# Fitting a minibinder to the strand and helix of a CE9 protein

The surface covered by this binder consists of a strand, the loops around it and a neighbouring helix that mixes hydrophobic side chains with arginine. It belongs to the target, an Actinomycetes protein of CAZy family CE9, whose sequence here may represent a single domain. All structures and effects below come from a structural model, so they are plausible predictions that no experiment has checked.

Target: MSGYIDIHSHGGGGFTFGVSVEESIGAARAQHAHGTVAIIGSLVTSPVLTLEQQLGIMREAMAAEPLIVGAHLEDPFLAPERKGAHAPELLEVPSPARVDDLIAAGEGVLRQITIAPELPGALEAIATFRRRA

Starting binder, 66 residues: GFMIFELPGPPPGVDDRDFERFRIIFDPDRPGMLHVIVVTRRRTYEFDIPDDELTDERIAEKVRQQ

The binder's first strand pairs with the target through backbone hydrogen bonds to target R111, I113 and I115. Other binder side chains rest against the target helix carrying L123, I126, F129 and R130. Each design is built on the running best and compared with it.

## The paired strand and its neighbours

F5L, in the binder's first strand, is predicted to weaken binding. The phenylalanine reaches target I113, I126, F129 and R130, whereas leucine touches only I115 and I126. Binder E6 gains hydrogen bonds, but binder P8 loses its bond to target R82. The larger ring probably bridges the target's strand and helix better.

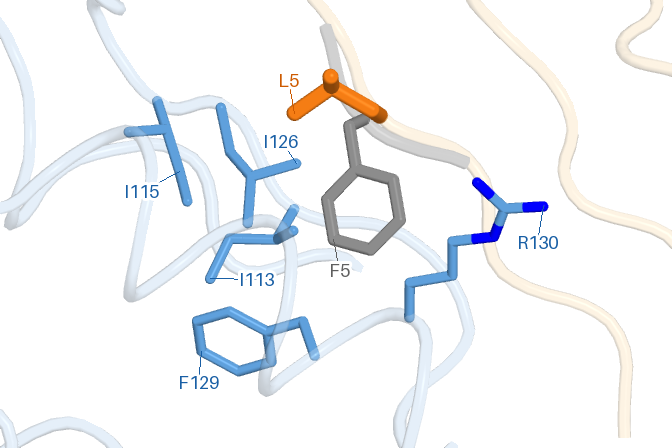
F5L, with the old side chain in gray, the new one in orange and target I113, I115, I126, F129 and R130 in blue. Dashes in these pictures mark polar contacts in a single prediction; a bond that most other predictions lack is treated as absent in the text.

At the next position, E6F gives a poorer predicted binder. Both residues form backbone hydrogen bonds with target I113 and I115 and lie against T114, so the contacts do not explain the decline. A polar side chain may simply suit this face of the strand better.

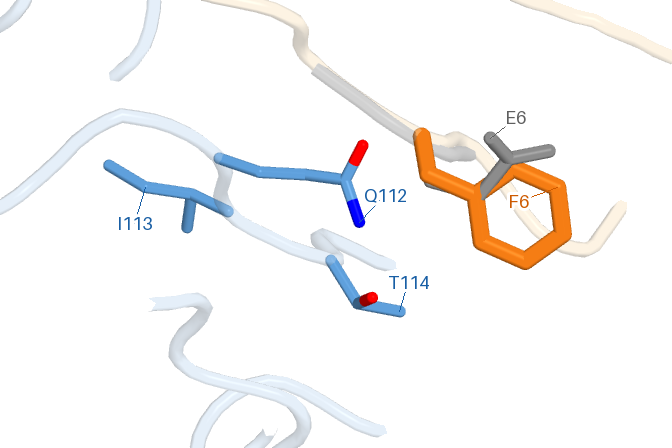
E6F beside target Q112, I113 and T114.

Together, E6I and F22Y are predicted to destabilize the complex severely. Binder E6 belongs to the strand pairing, and F22, in the second strand, covers target P117. The variant cannot be placed reliably on the target, and neither substitution can be blamed alone. The starting design remains the running best.

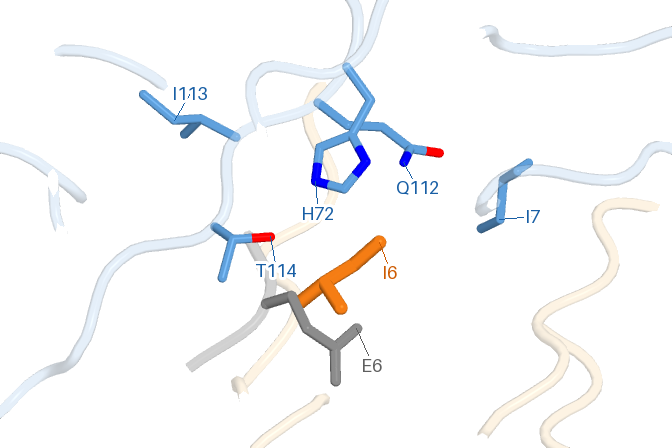
E6I near target H72, Q112, I113 and T114.

F2Y, in the binder's N-terminal loop, underperforms in silico. Phenylalanine lies against target I40 and R111, while tyrosine only grazes R111. The added hydroxyl finds no steady hydrogen-bond partner on the target.

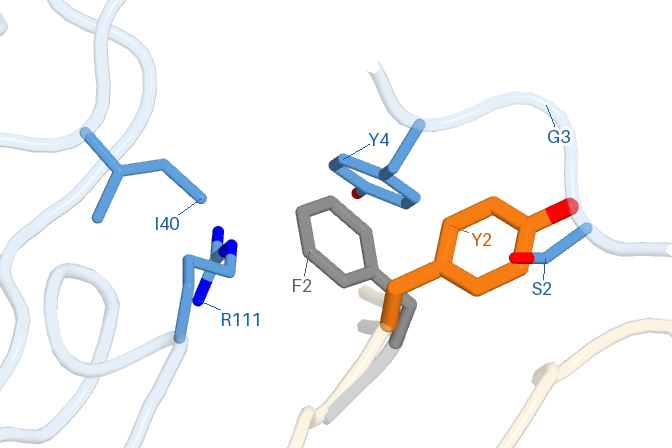
F2Y with target Y4, I40 and R111.

I24D, in the second strand, is predicted to impair binding greatly. The isoleucine only brushes target I126, yet with aspartate no dependable binding mode emerges. A charge may be costly beside this hydrophobic patch, or aspartate, a poor strand former, may unsettle the binder's own sheet.

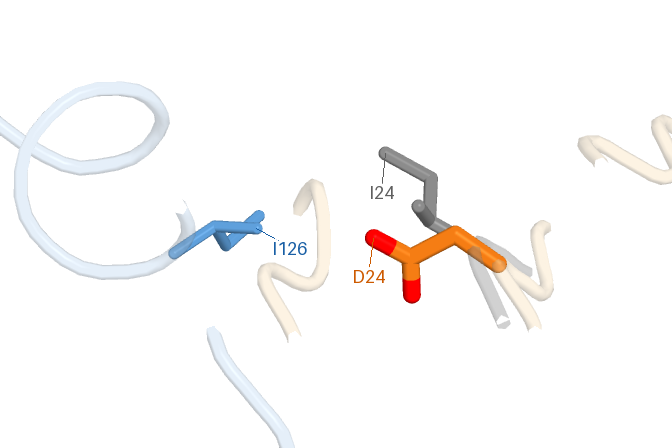
Overlay of I24D next to target I126.

The design combining I4V and D16E is a poorer predicted binder. Valine keeps the backbone bonds to target R111 and I113 and the contact with Q112, but no longer reaches target I7. The longer glutamate preserves the binder loop's salt bridge to target R82. Lost packing is a possible cause, though the two effects cannot be separated.

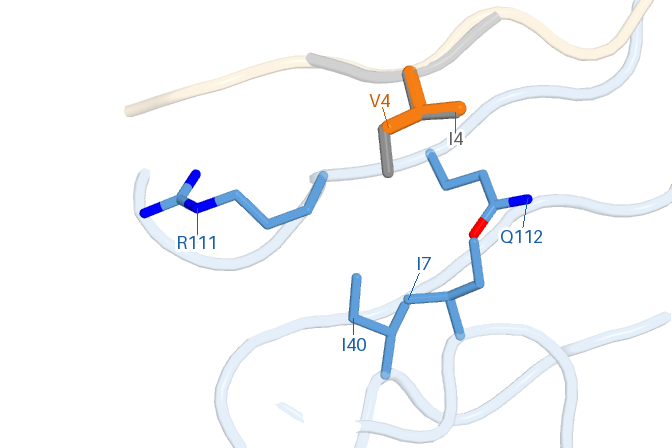
I4V among target I7, I40, R111 and Q112.

## Loops at the rim and strands in the centre

R30G, in a binder loop, is predicted to strengthen binding. Neither residue holds a steady target contact here, and binder F5 loses touch with target R130, so the contacts offer no explanation. Removing a positive charge near an arginine-bearing helix might help. This design becomes the running best.

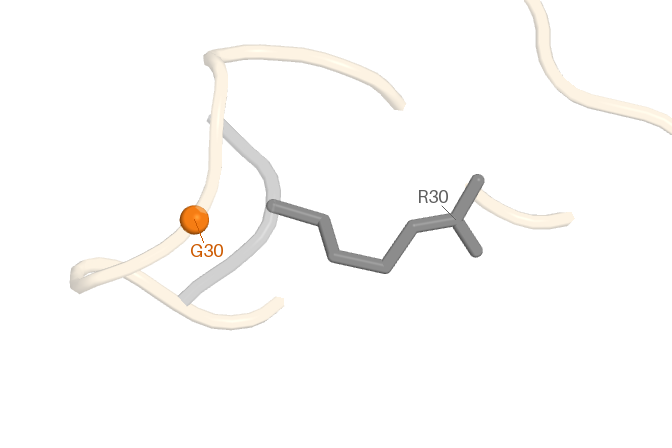
R30G, with no target residue close enough to be drawn.

F2P outperforms the running best in silico. Proline gives up target I40 and only skims R111, as tyrosine did with the opposite result, so those contacts seem not to decide the outcome. Elsewhere, binder F5 and L7 gain contact with target I115 and binder F26 with target F129, while the salt bridge from binder D51 to target R130 disappears. Proline's rigidity may help seat the adjoining strand. F2P is carried forward with R30G.

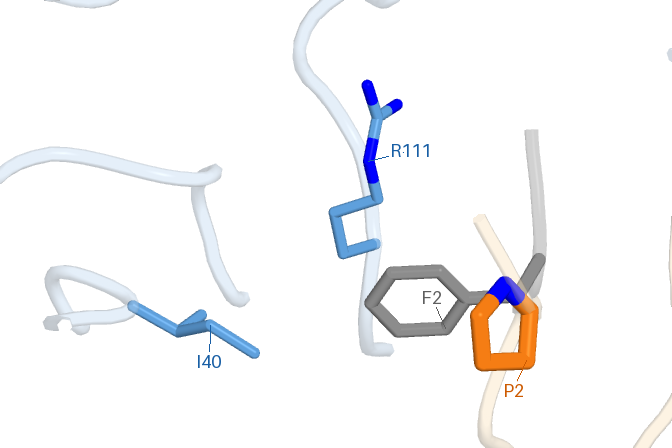
F2P beside target I40 and R111.

With L7S, predicted binding is far weaker. Leucine, in the first strand, nestles among target I115, P117 and I126, but the serine variant has no trustworthy placement. A small polar side chain probably leaves this hydrophobic space unfilled.

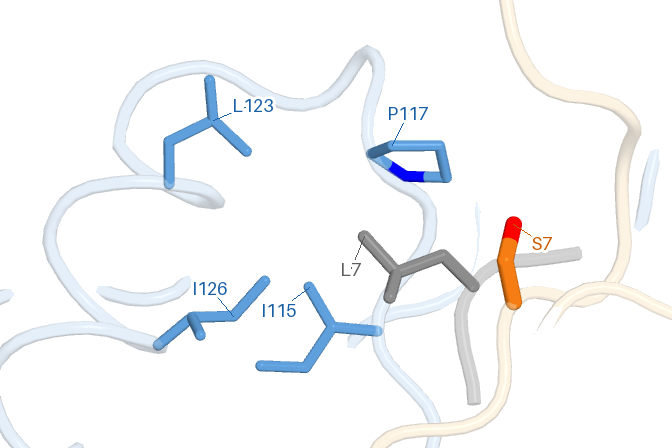
L7S with target I115, P117, L123 and I126.

E6W paired with G9Q is predicted to destabilize the complex sharply. Binder E6 pairs its backbone with target I113 and I115, and loop residue G9 lightly touches target R82 and P117. How the variant would dock is uncertain. The result fits a dislike of bulky hydrophobic groups at position 6, but replacing the flexible glycine could also contribute.

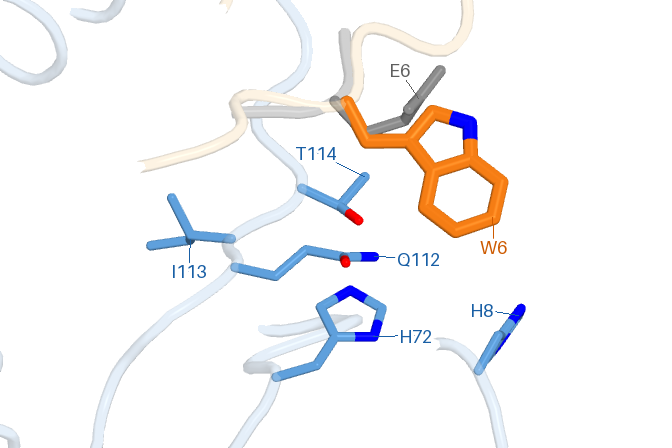
E6W near target H8, H72, Q112, I113 and T114.

G30I leaves predicted binding about the same. In the running best, the backbones of binder G30 and P31 now hydrogen-bond to target R130. Isoleucine retains the bond from position 30, while the one from P31 is lost. The loop appears to tolerate a larger uncharged side chain without profiting from it, and glycine stays.

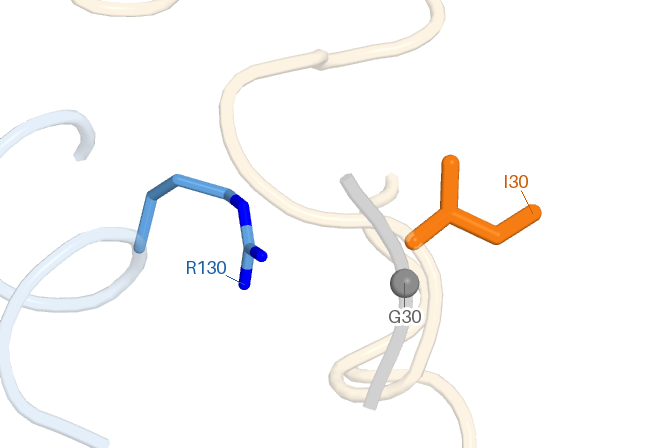
G30I next to target R130.

L34R, in the binder's third strand, yields a much poorer predicted binder. Leucine leans on target R130, whose long side chain offers a nonpolar surface. The arginine variant finds no convincing position on the target, perhaps because it brings like charges together or disrupts the binder's own packing.

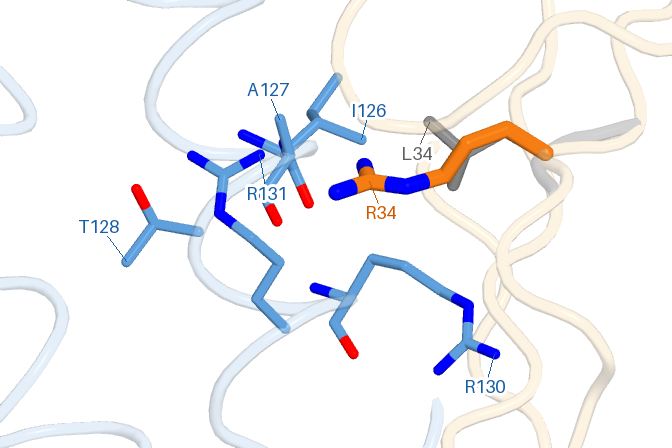
Overlay of L34R with target I126, A127, R130 and R131.

## The binder's helix and the sheet it flanks

D56N and V63I, both in the binder's helix, are together predicted to improve binding. Position 56 grazes target L123 before and after, position 63 has no lasting target contact, and binder M3 newly reaches target F129. Removing a charge near L123 or adding bulk within the binder could help, but neither is tested alone. Both substitutions enter the running best.

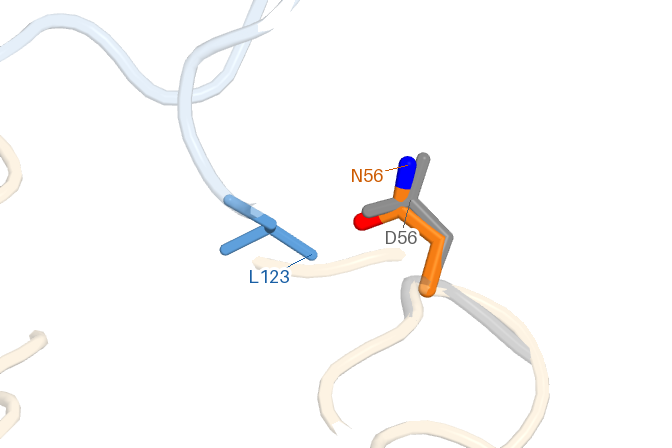
D56N beside target L123.

I4D is predicted to impair binding severely. Isoleucine pairs its backbone with target R111 and I113 and rests on Q112. Aspartate keeps none of these contacts, and the binder shifts to a different pose. Even backbone hydrogen bonds seem to depend on a side chain that suits the strand and its surroundings.

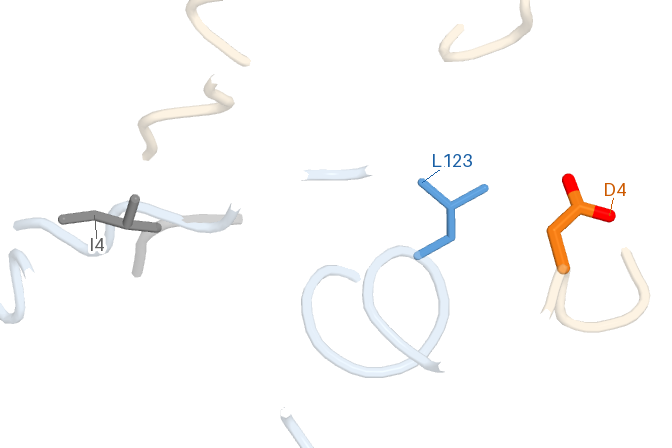
Overlay of I4D with target L123.

In the second strand, F26Y is predicted to weaken binding. Tyrosine keeps the ring's contacts with target F129 and R130 and adds a hydrogen bond to the F129 backbone. However, binder M3 trades target I113 and F129 for R111, and binder L7 loses target I115. The new bond apparently does not repay the disturbed packing.

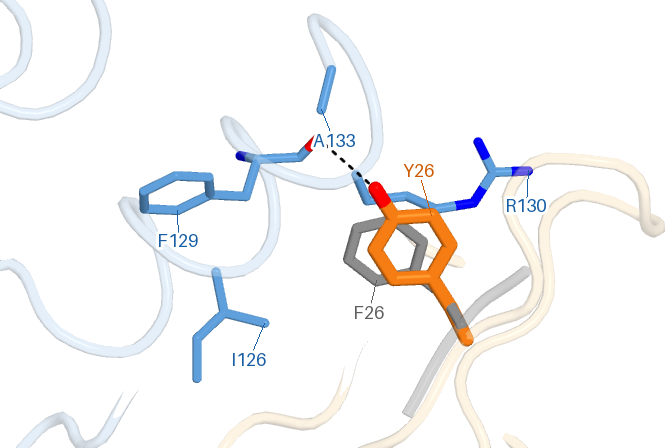
F26Y with target I126, F129, R130 and A133.

G30E underperforms in silico. Its backbone still bonds to target R130, but the glutamate forms no salt bridge, and binder P31 loses its bond to that arginine. Isoleucine loses the same bond without an evident penalty, so the charge is a likelier cause.

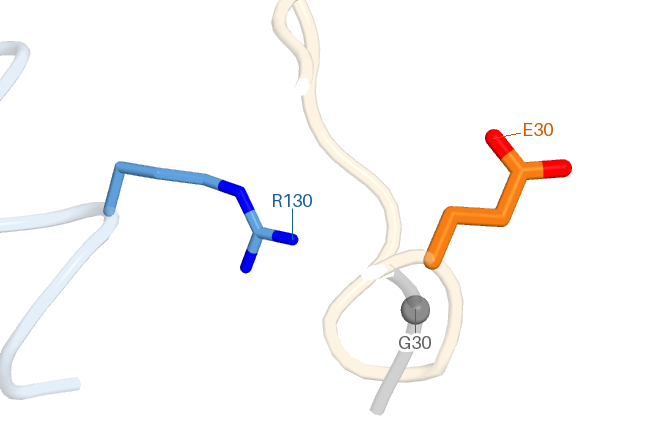
G30E next to target R130.

The combination of G9K and F26M is predicted to destabilize the complex. Where glycine only brushes target R82 and P117, lysine lies against P117 and E118 and forms salt bridges with target E81 and E118. Methionine keeps the contacts with target F129 and R130, and binder L34 gains target I126. Meanwhile, binder P8 and D16 release target R82, and binder F22 leaves P117. These losses may outweigh the new salt bridges, though each substitution's share is unknown.

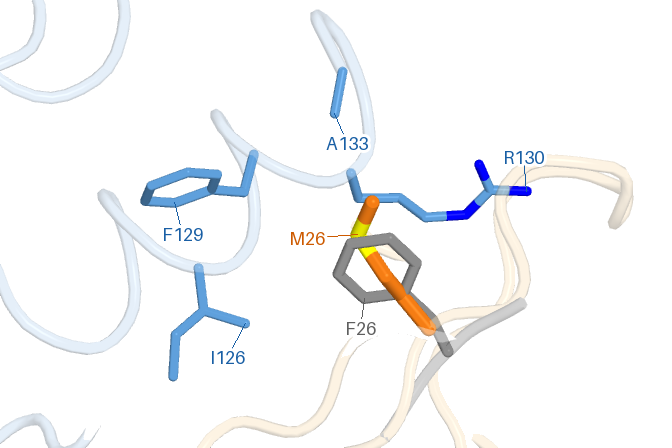
F26M with target I126, F129, R130 and A133.

## The whole interface

The best design carries F2P, R30G, D56N and V63I. It is a far better predicted binder than the starting design, and its interface is modelled with confidence.

Final binder: GPMIFELPGPPPGVDDRDFERFRIIFDPDGPGMLHVIVVTRRRTYEFDIPDDELTNERIAEKIRQQ

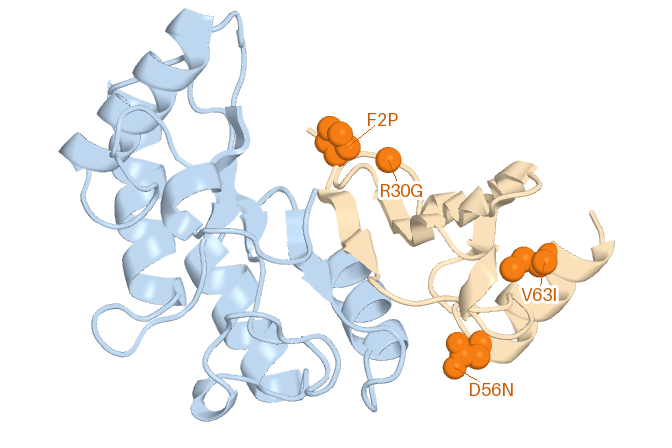
The final complex, with the target in pale blue, the binder in pale orange and the side chains that differ from the start as orange spheres.

The predictions favor a binder that pairs its backbone with target R111, I113 and I115 and fills the space between that strand and the helix with hydrophobic side chains. Binder position 4 does best with isoleucine, 5 with phenylalanine and 7 with leucine, while 6 does best with glutamate. Binder M3, I24, F26, L34, L54 and I59 extend the nonpolar cover, notably over target L123, I126, F129 and R130, and binder F22 covers target P117. Binder P8 and D16 supply polar contacts to target R82.

The modelled gains come from the margins: proline at binder position 2, glycine at 30 (where isoleucine does about as well), and the N56 and I63 pair. The predictions argue against aspartate at binder positions 4 and 24, arginine at 34, a charged residue at 30, smaller side chains at 5 and 7, and bulky hydrophobic ones at 6. They also disfavor new hydrogen bonds or salt bridges that come at the expense of existing packing.